Student: I have two sequences, a target and a nanobody meant to bind it. The target is the odorant-binding protein OBP17 from Cecidomyiini, or perhaps one domain of it: MNGMKGLLIFAVLLNCFNGIYSSLSVEELTQMMTSFRVQCQAQTGASDDLIDGINVGQFPRDQNLMCYINCLLTMMRMIRKGKFNSELAVKNINMFLPEFMREEWLRGVAACKDHGEDIVDQCERIYSKIECFSRNNEHFIFP
The starting nanobody, numbered straight along the chain, is: EVQLVESGGGLVQAGGSLRLSCVASGITISDDMMAWYRQPPGNERDWVATIVDDLTDEADSVKGRFTVSRDNAKNTLYLQMNSLEPEDTATYYCWDFDNDIWGQGTLVTVSS

This is the structural model for those sequences.
């Protein structure tokens, strides 16, 4: 029975996938985001003051800060081939983000995925989306 | 057929080095987020390292000892493991996050 073998293989793959992942705790998420910050600051030169300002709603048009955000989203797998990819963002959120944050973050992605698509510069385009996201997400934290 | 195949595992003395390979066929991994996970005996899978574009990150427990890289011309992901410890004993898996494909795993055993 070829269908029975196919069903068994499919069931095994689903169980392996579902059994491997668990959501991150807030502490684990913070540690991961801190690691991304270190690497993306080294790559872009964004200052601590500018990065910390995002958490209090400050979005200046500093090129280093804008490209820092682009680097961070690339590490979080929300960017593919230089473009925001809402499908990958949704996958990442559902797979890794703490459960209490997911619904709000998914609404933010849906609200902002098409924001700023006419902007030519990639760092600026991604930055405009994150500014949009910050206004649509009460639990917005940027390490 | 689409698959990831790990190789390079084996028995190694503590302090030694191994280089793991993950060869992709049926897909091109150059634009994908790729990761290494490991499953110690009797435990759940733990994240080890990730590569996306030119960016890499490694778990704190292996940072400075393990290096993830890839060769796009060979469609191959690598994990260079140095200064191996008995706690690194595990089955190591590569994962293509974008396509959600896992390899079959390669066993690394580090003896004291």
């Amino acid at each position: 029975m070829n269908g029975m073998k196919g069903l068994l293989i499919f069931a095994v793959l689903l169980n392996c996938f579902n059994g491997i992942y668990s959501s991150l705790s807030v502490e684990e998420l913070t540690q991961m985001m801190t690691s991304f910050r270190v690497q993306c600051q080294a790559q872009t030169g964004a200052s601590d003051d500018l990065i910390d300002g995002i958490n209090v709603g400050q979005f200046p048009r500093d090129q280093n800060l804008m490209c820092y955000i682009n680097c961070l989203l690339t590490m979080m797998r929300m960017i593919r081939k230089g473009k925001f990819n809402s499908e990958l963002a949704v996958k990442n959120i559902n797979m890794f983000l703490p459960e209490f944050m997911r619904e709000e973050w998914l609404r933010g992605v849906a609200a902002c995925k098409d924001h700023g698509e006419d902007i030519v510069d990639q760092c600026e385009r991604i930055y405009s989306k994150i500014e949009c996201f910050s206004r649509n997400n009460e639990h917005f934290i940027f390490p | 057929e689409v698959q990831l195949v790990e190789s390079g595992g084996g028995l190694v003395q503590a302090g030694g080095s191994l280089r793991l390979s993950c060869v992709a066929s049926g897909i091109t991994i150059s634009d994908d987020m790729m990761a290494w996970y490991r499953q110690p005996p009797g435990n759940e899978r733990d994240w080890v390292a990730t590569i996306v574009d030119d960016l890499t990150d490694e778990a704190d427990s292996v940072k400075g000892r393990f290096t993830v890289s890839r060769d796009n011309a060979k469609n191959t992901l690598y994990l260079q493991m140095n200064s191996l410890e008995p706690e690194d004993t595990a089955t190591y898996y590569c994962w293509d996050f974008d396509n959600d494909i896992w390899g079959q795993g390669t066993l690394v055993t580090v003896s004291s």
How does this design sit on its target?

Tutor: Before any detail, one caution: both the structures and the verdicts on binding here are computed by a model that scores predicted interfaces, and nobody has measured them. Whether any of these designs really binds is unknown.

In the starting pose, three loops and some framework touch the target. In CDR1, D31 forms a salt bridge with target K81 and a backbone hydrogen bond to R77, D32 forms a salt bridge with R80, and M33 rests on R77. In CDR2, V52, D53 and L55 lie against T74 and its neighbors, while D57 hydrogen-bonds to S35 and Q39. In CDR3, F97 packs among R77, K91, N92, M95 and F96, and D98 forms salt bridges with R77 and R80. So acidic binder residues face a basic stretch of target, with an aromatic ring beside them.

Student: Take this as the parent sequence, then. The first variant has three edits: D to W at position 31, L to P at position 55 and D to L at position 100. One is in each CDR. What happens?

Tutor: The variant is inferior by the score, so the parent sequence stays. The model can't settle on a pose, which means no new contacts can be read. In the parent, D31 pairs with K81, L55 packs on C71, T74 and M75, and D100 only grazes F17, Y21 and K91. Two of the edits remove negative charge near basic target residues, which may contribute, but the trial can't divide the blame among the three.

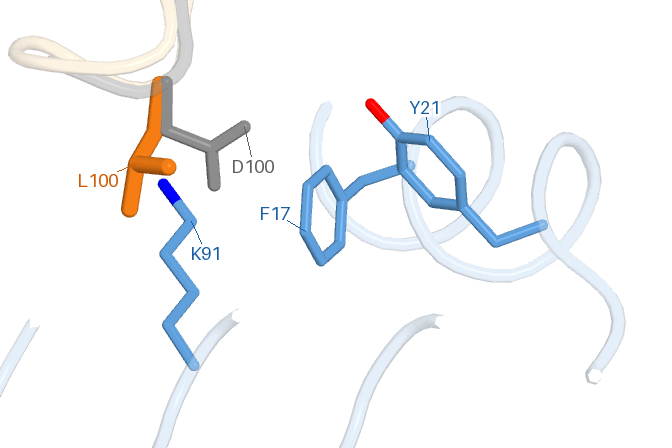
D100L laid onto the earlier design's pose, with the old side chain gray, the new one orange and target residues F17, Y21 and K91 blue. Throughout, dashed lines are the polar contacts of just the one model drawn; some don't hold up in repeat predictions, and the text doesn't count them.

Student: Now two neighbors in CDR3: F to L at position 97 and D to N at position 98. Leucine is still greasy, and asparagine is about the size of aspartate.

Tutor: Computed binding goes down, and the parent sequence is unchanged. Again there is no trustworthy pose. What is at stake is F97's packing across R77, K91, N92, M95 and F96, and D98's salt bridges with R77 and R80. Asparagine carries no charge, so it can't form those salt bridges, a likely part of the loss. How much belongs to leucine is unclear.

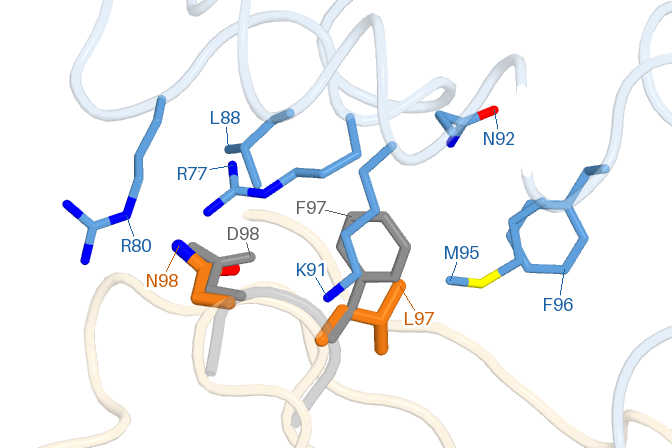
F97L and D98N laid onto the earlier design's pose, with target residues R77, R80, L88, K91, N92, M95 and F96.

Student: Over to CDR2, with D to L at position 53 and D to N at position 57. Both give up a negative charge.

Tutor: This variant is far superior by the score, and both edits join the parent sequence. D53 packed on T74; L53 now packs on M75. D57 hydrogen-bonded to S35 and Q39; N57 keeps the bond to S35 and gains packing on M32. The whole pose shifts too: framework W47 picks up L24 and E28, V52 trades T74 for F36, and L55 lets go of C71 and T74. A nonpolar leucine plausibly suits M75 better than a charged aspartate does, but with two edits and a moved pose, neither gets sole credit.

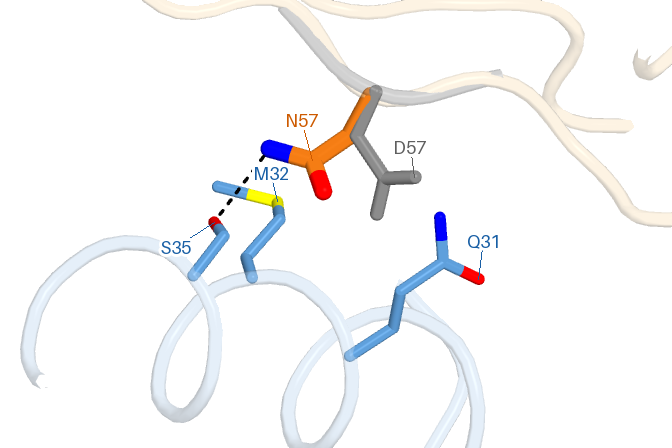
D57N in the new pose with the old binder laid over it, beside target residues Q31, M32 and S35.

Student: From that new parent, three edits together: M to F at position 33 in CDR1, and L to V at position 55 and E to Y at position 58 in CDR2.

Tutor: The modelled interaction gets stronger, and all three are carried forward. The contacts give a mixed account. M33 packed on M32 and R77, while F33 keeps only R77. V55 holds on to S35 and F36 and adds Q39 and M75. E58 made a backbone hydrogen bond to Q31, whereas Y58 has no steady contact. The wider packing at position 55 may help, but the trial doesn't isolate it.

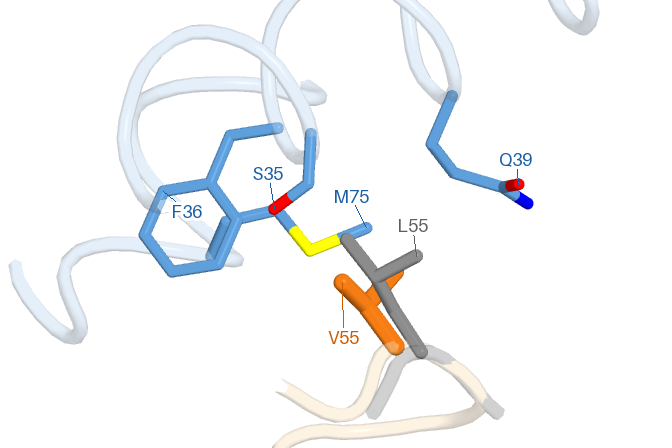
L55V beside target residues S35, F36, Q39 and M75.

Student: Back to CDR3: W to V at position 95 and N to D at position 99. In the parent, both side chains make only marginal contact, W95 with Y21 and N99 with K91.

Tutor: Even so, this variant is far inferior by the score, and the parent sequence stands. Both positions lose their slight contacts. Farther away, W47 loses a backbone hydrogen bond to S23, and D60 loses one to E28, though D60 also escapes a like-charge clash with E28. Valine is much smaller than tryptophan, so lost bulk may matter, but these contacts don't really explain so large a drop.

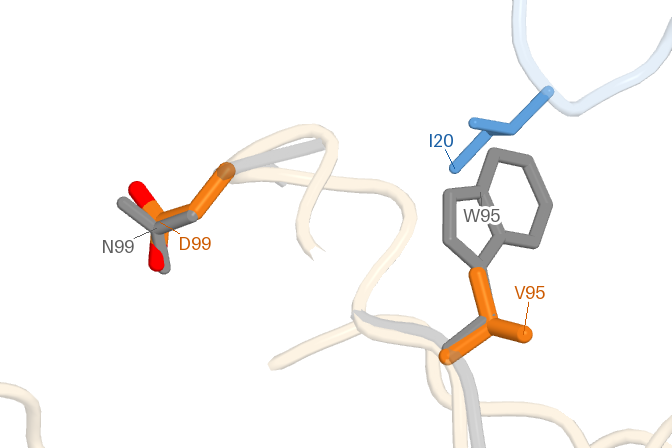
W95V and N99D in the new pose with the old binder laid over it, near target residue I20.

Student: A single edit next: D to I at position 31 in CDR1. The aspartate has a salt bridge with K81 and a backbone hydrogen bond to R77.

Tutor: Computed binding goes down sharply, so D31 stays. The model no longer places the binder with confidence. Isoleucine has no charge to offer K81, which is the likeliest reason. Since this is the only edit, the loss does belong to position 31.

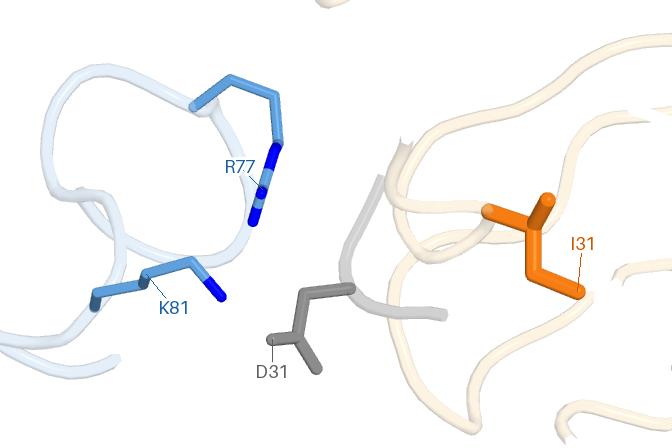
D31I laid onto the earlier design's pose, with target residues R77 and K81.

Student: Another single edit: F to Q at position 97. Glutamine is polar, but it could still reach across to the target.

Tutor: It is inferior by the score, and F97 remains in the parent sequence. The phenylalanine packs on R77, K91, N92 and F96 and makes a backbone hydrogen bond to K91. Glutamine only skims Y21, N92 and F96, and the backbone bond is gone. A polar, non-aromatic chain probably can't replace the ring's broad packing.

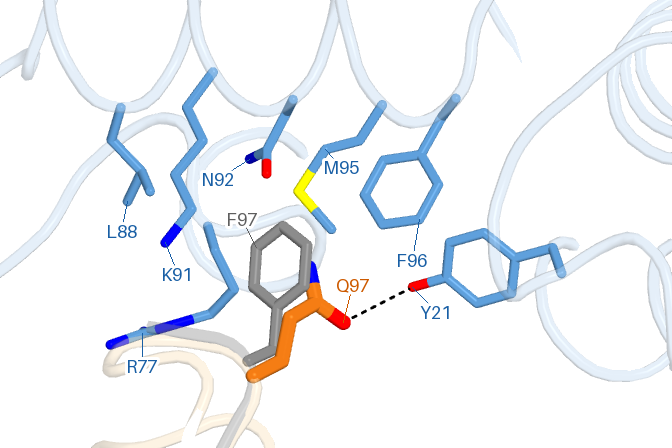
F97Q among target residues Y21, R77, L88, K91, N92, M95 and F96.

Student: Position 57 again, now N to Y. The asparagine packs on M32 and hydrogen-bonds to S35, so a bulkier ring would put that bond at risk.

Tutor: The bond does go, yet the variant is superior by the score, and Y57 enters the parent sequence. The tyrosine packs on Q31, M32, S35 and F36. Elsewhere, F33 gains M32, Y37 gains a hydrogen bond to E28, and W47 gains E27 while losing L24 and its backbone bond to S23. D31 loses its backbone bond to R77. The larger aromatic surface seems to repay the lost hydrogen bond, and as a lone edit it earns the credit.

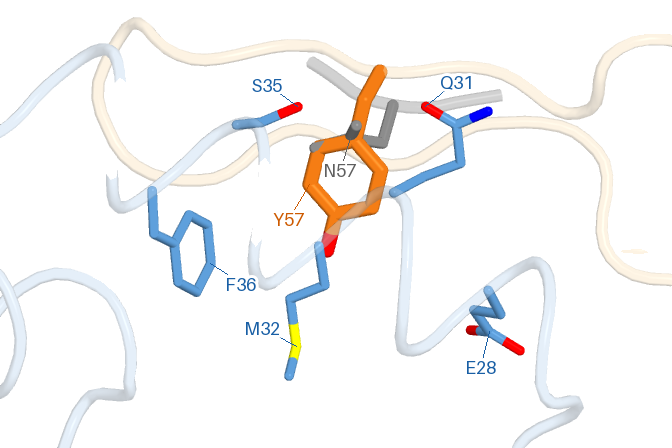
N57Y beside target residues E28, Q31, M32, S35 and F36.

Student: Three edits now: D to R at position 31, D to E at position 32 and N to Y at position 99. D31 now sits only lightly against R77, and glutamate keeps the charge at position 32.

Tutor: The modelled interaction gets much weaker, and none of the three is kept. The pose can't be trusted, so the fate of D32's salt bridge with R80 is unknown. Arginine at position 31 puts a positive charge near R77, and that repulsion is a reasonable suspect. The effects of E32 and Y99 can't be separated from it.

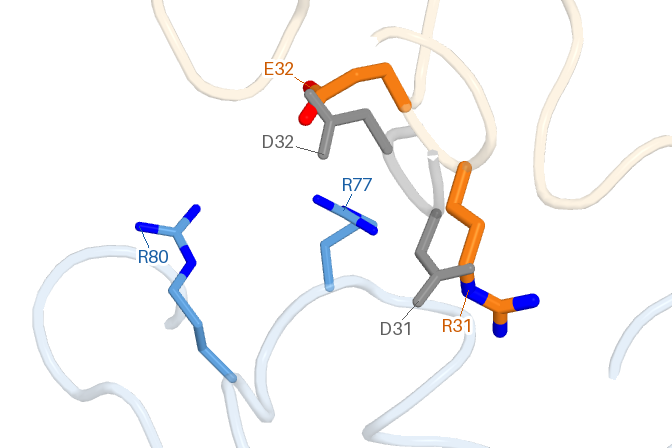
D31R and D32E near target residues R77 and R80.

Student: What about F to I at position 33, V to A at position 52 and F to D at position 97, one in each CDR?

Tutor: Far inferior by the score; the parent sequence holds. In it, F33 packs on M32, F36 and R77, V52 on F36 and M75, and F97 on R77, K91, N92 and M95. The variant has no reliable pose. Every edit shrinks a nonpolar side chain or replaces it with a charged one, so lost packing is the natural inference, shared among the three.

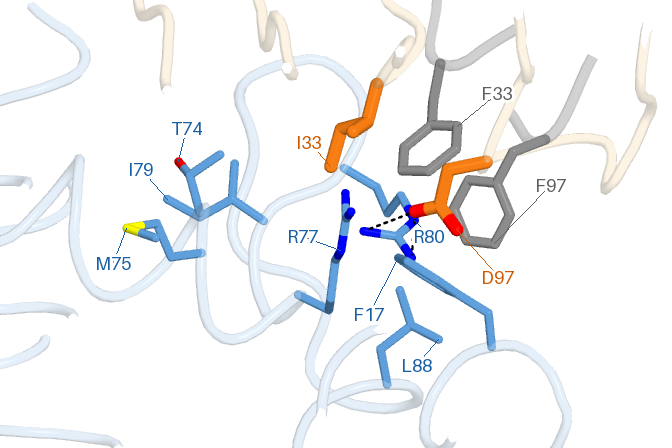
F33I and F97D, with target residues F17, T74, M75, R77, I79, R80 and L88.

Student: Next, T to N at position 50 and Y to T at position 58, both in CDR2, with F to S at position 97 in CDR3.

Tutor: Computed binding falls a long way, and the parent sequence is kept. T50 only brushes E28 and Y58 only brushes Q31, so the substantial contacts at risk are F97's. Serine is too small to cover what the phenylalanine covers, which probably hurts. With no confident placement and three edits at once, that stays an inference.

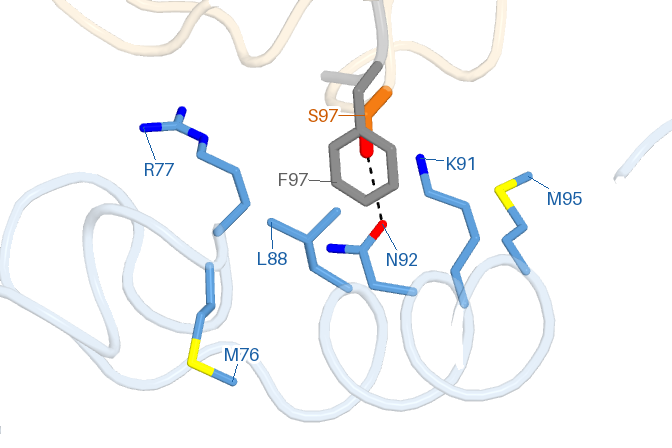
F97S among target residues M76, R77, L88, K91, N92 and M95.

Student: One edit in CDR3: D to W at position 100. The aspartate packs on K91, and a tryptophan could cover much more.

Tutor: It does cover more, packing on M95 and F96, yet the variant is far inferior by the score and D100 stays. D31 regains its backbone bond to R77, and Y57 gains a hydrogen bond to Q39. Against that, contact with K91 at position 100 disappears, F97 loses its backbone bond to K91, W95 loses M95, and D60 loses its hydrogen bond to Q31. The bulky ring may win its contacts at its neighbors' expense.

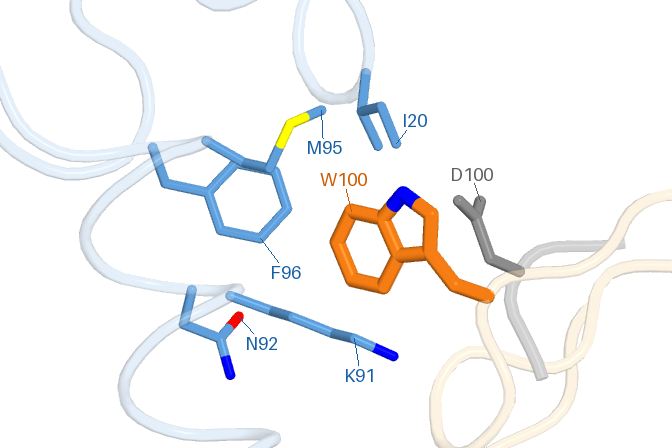
D100W with target residues I20, K91, N92, M95 and F96.

Student: Then D to W at position 98, by itself. That aspartate has salt bridges with R77 and R80 and a backbone hydrogen bond to K91.

Tutor: The modelled interaction becomes far weaker, so D98 stays. No dependable pose emerges. Tryptophan can't form a salt bridge, and losing the negative charge between two arginines is the likely cause.

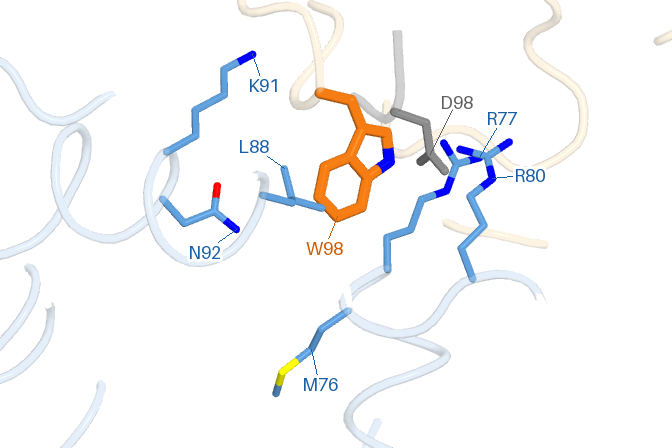
D98W with target residues M76, R77, R80, L88, K91 and N92.

Student: D to K at position 31, also alone? The aspartate barely meets R77 in the current pose.

Tutor: Far inferior by the score, despite that slender contact, and the parent sequence doesn't change. The model finds no firm placement. Lysine swaps a negative charge for a positive one near R77, so repulsion is a fair inference.

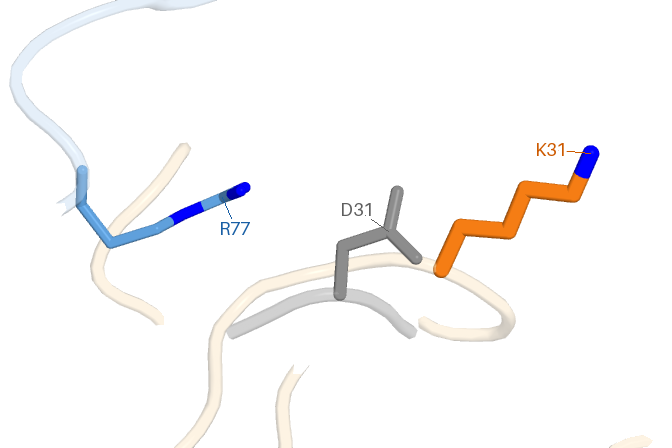
D31K near target residue R77.

Student: Three edits again: D to Q at position 32 and F to R at position 33 in CDR1, and L to I at position 53 in CDR2.

Tutor: Computed binding drops heavily, and all three are set aside. The parent has D32's salt bridge with R80, F33's packing on M32, F36 and R77, and L53's packing on M75; the variant's pose is too uncertain to compare. Two edits make CDR1 more positive beside R77 and R80, a plausible problem. L53I is a gentle change, but its own effect is hidden.

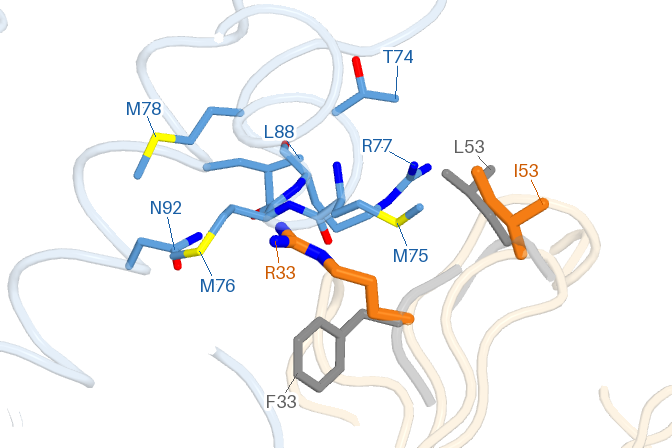
F33R and L53I laid onto the earlier design's pose, with target residues T74, M75, M76, R77, M78, L88 and N92.

Student: And D to L at position 32 on its own?

Tutor: This one is far inferior by the score too, and D32 is retained. Leucine has no charge with which to keep the salt bridge to R80, the probable reason, though the pose is again unsettled. Here the loss can be assigned to position 32.

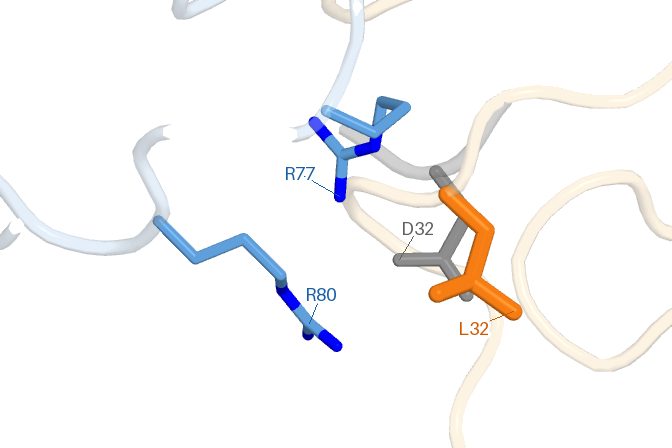
D32L near target residues R77 and R80.

Student: Now D to G at position 31, Y to F at position 57 and D to E at position 100. The last two look conservative.

Tutor: Conservative or not, the set is far inferior by the score, and the parent sequence stands. There is no secure pose to inspect. D31G removes a negative charge near R77, which may weigh most, since other replacements at position 31 also score badly. Whether Y57 needs its hydroxyl, or D100 its exact length, can't be told from this trial.

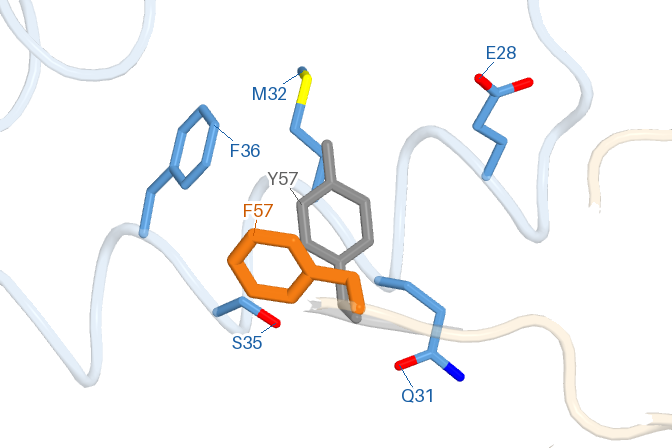
Y57F laid onto the earlier design's pose, with target residues E28, Q31, M32, S35 and F36.

Student: So which sequence ends up as the overall best?

Tutor: The parent sequence as it stood after N to Y at position 57. It differs from the start by M33F, D53L, L55V, D57Y and E58Y, and it is far superior to the start by the score: EVQLVESGGGLVQAGGSLRLSCVASGITISDDFMAWYRQPPGNERDWVATIVLDVTYYADSVKGRFTVSRDNAKNTLYLQMNSLEPEDTATYYCWDFDNDIWGQGTLVTVSS

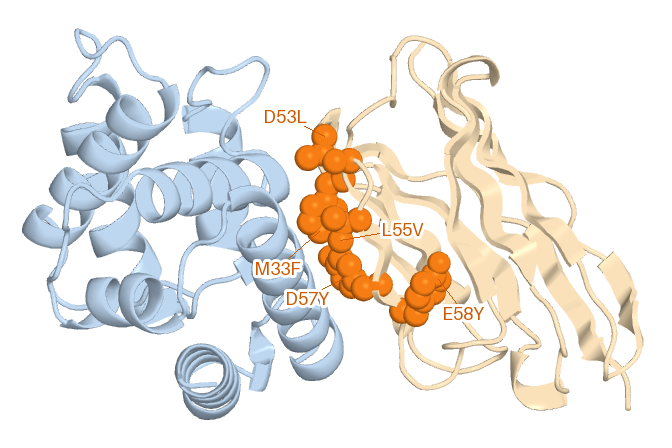
The whole final complex, target pale blue and binder pale orange, with the side chains that differ from the start as orange spheres.

Student: What does this target want from a binder?

Tutor: The predictions favor two kinds of surface. Facing the target's basic residues, they favor negative charge. D98 sits against R77 and R80, and D32 against R80; replacing either one alone with a nonpolar residue costs a great deal. Position 31 also favors aspartate: isoleucine and lysine fail there singly, and tryptophan, arginine and glycine fail in combinations. D100, near K91, does far better than tryptophan, while leucine and glutamate were tried only alongside other edits.

The other surface is nonpolar and aromatic. F97 anchors CDR3 against R77, K91, N92 and M95. Glutamine alone weakens it, and leucine, aspartate and serine all sit in losing combinations. In CDR2, Y57 is the clearest gain, lying over Q31, M32, S35 and F36. L53 and V55 pack on M75, and F33 in CDR1 packs on M32, F36 and R77, but those three arrived with other edits, so their separate worth is less certain. W95 also seems worth keeping, though its contacts don't say why.

What to avoid, then, is positive or neutral side chains in place of the aspartates at 31, 32 and 98, small or polar ones at 97, and extra bulk at 100. More contact isn't enough by itself: W100 gains packing and still scores far worse.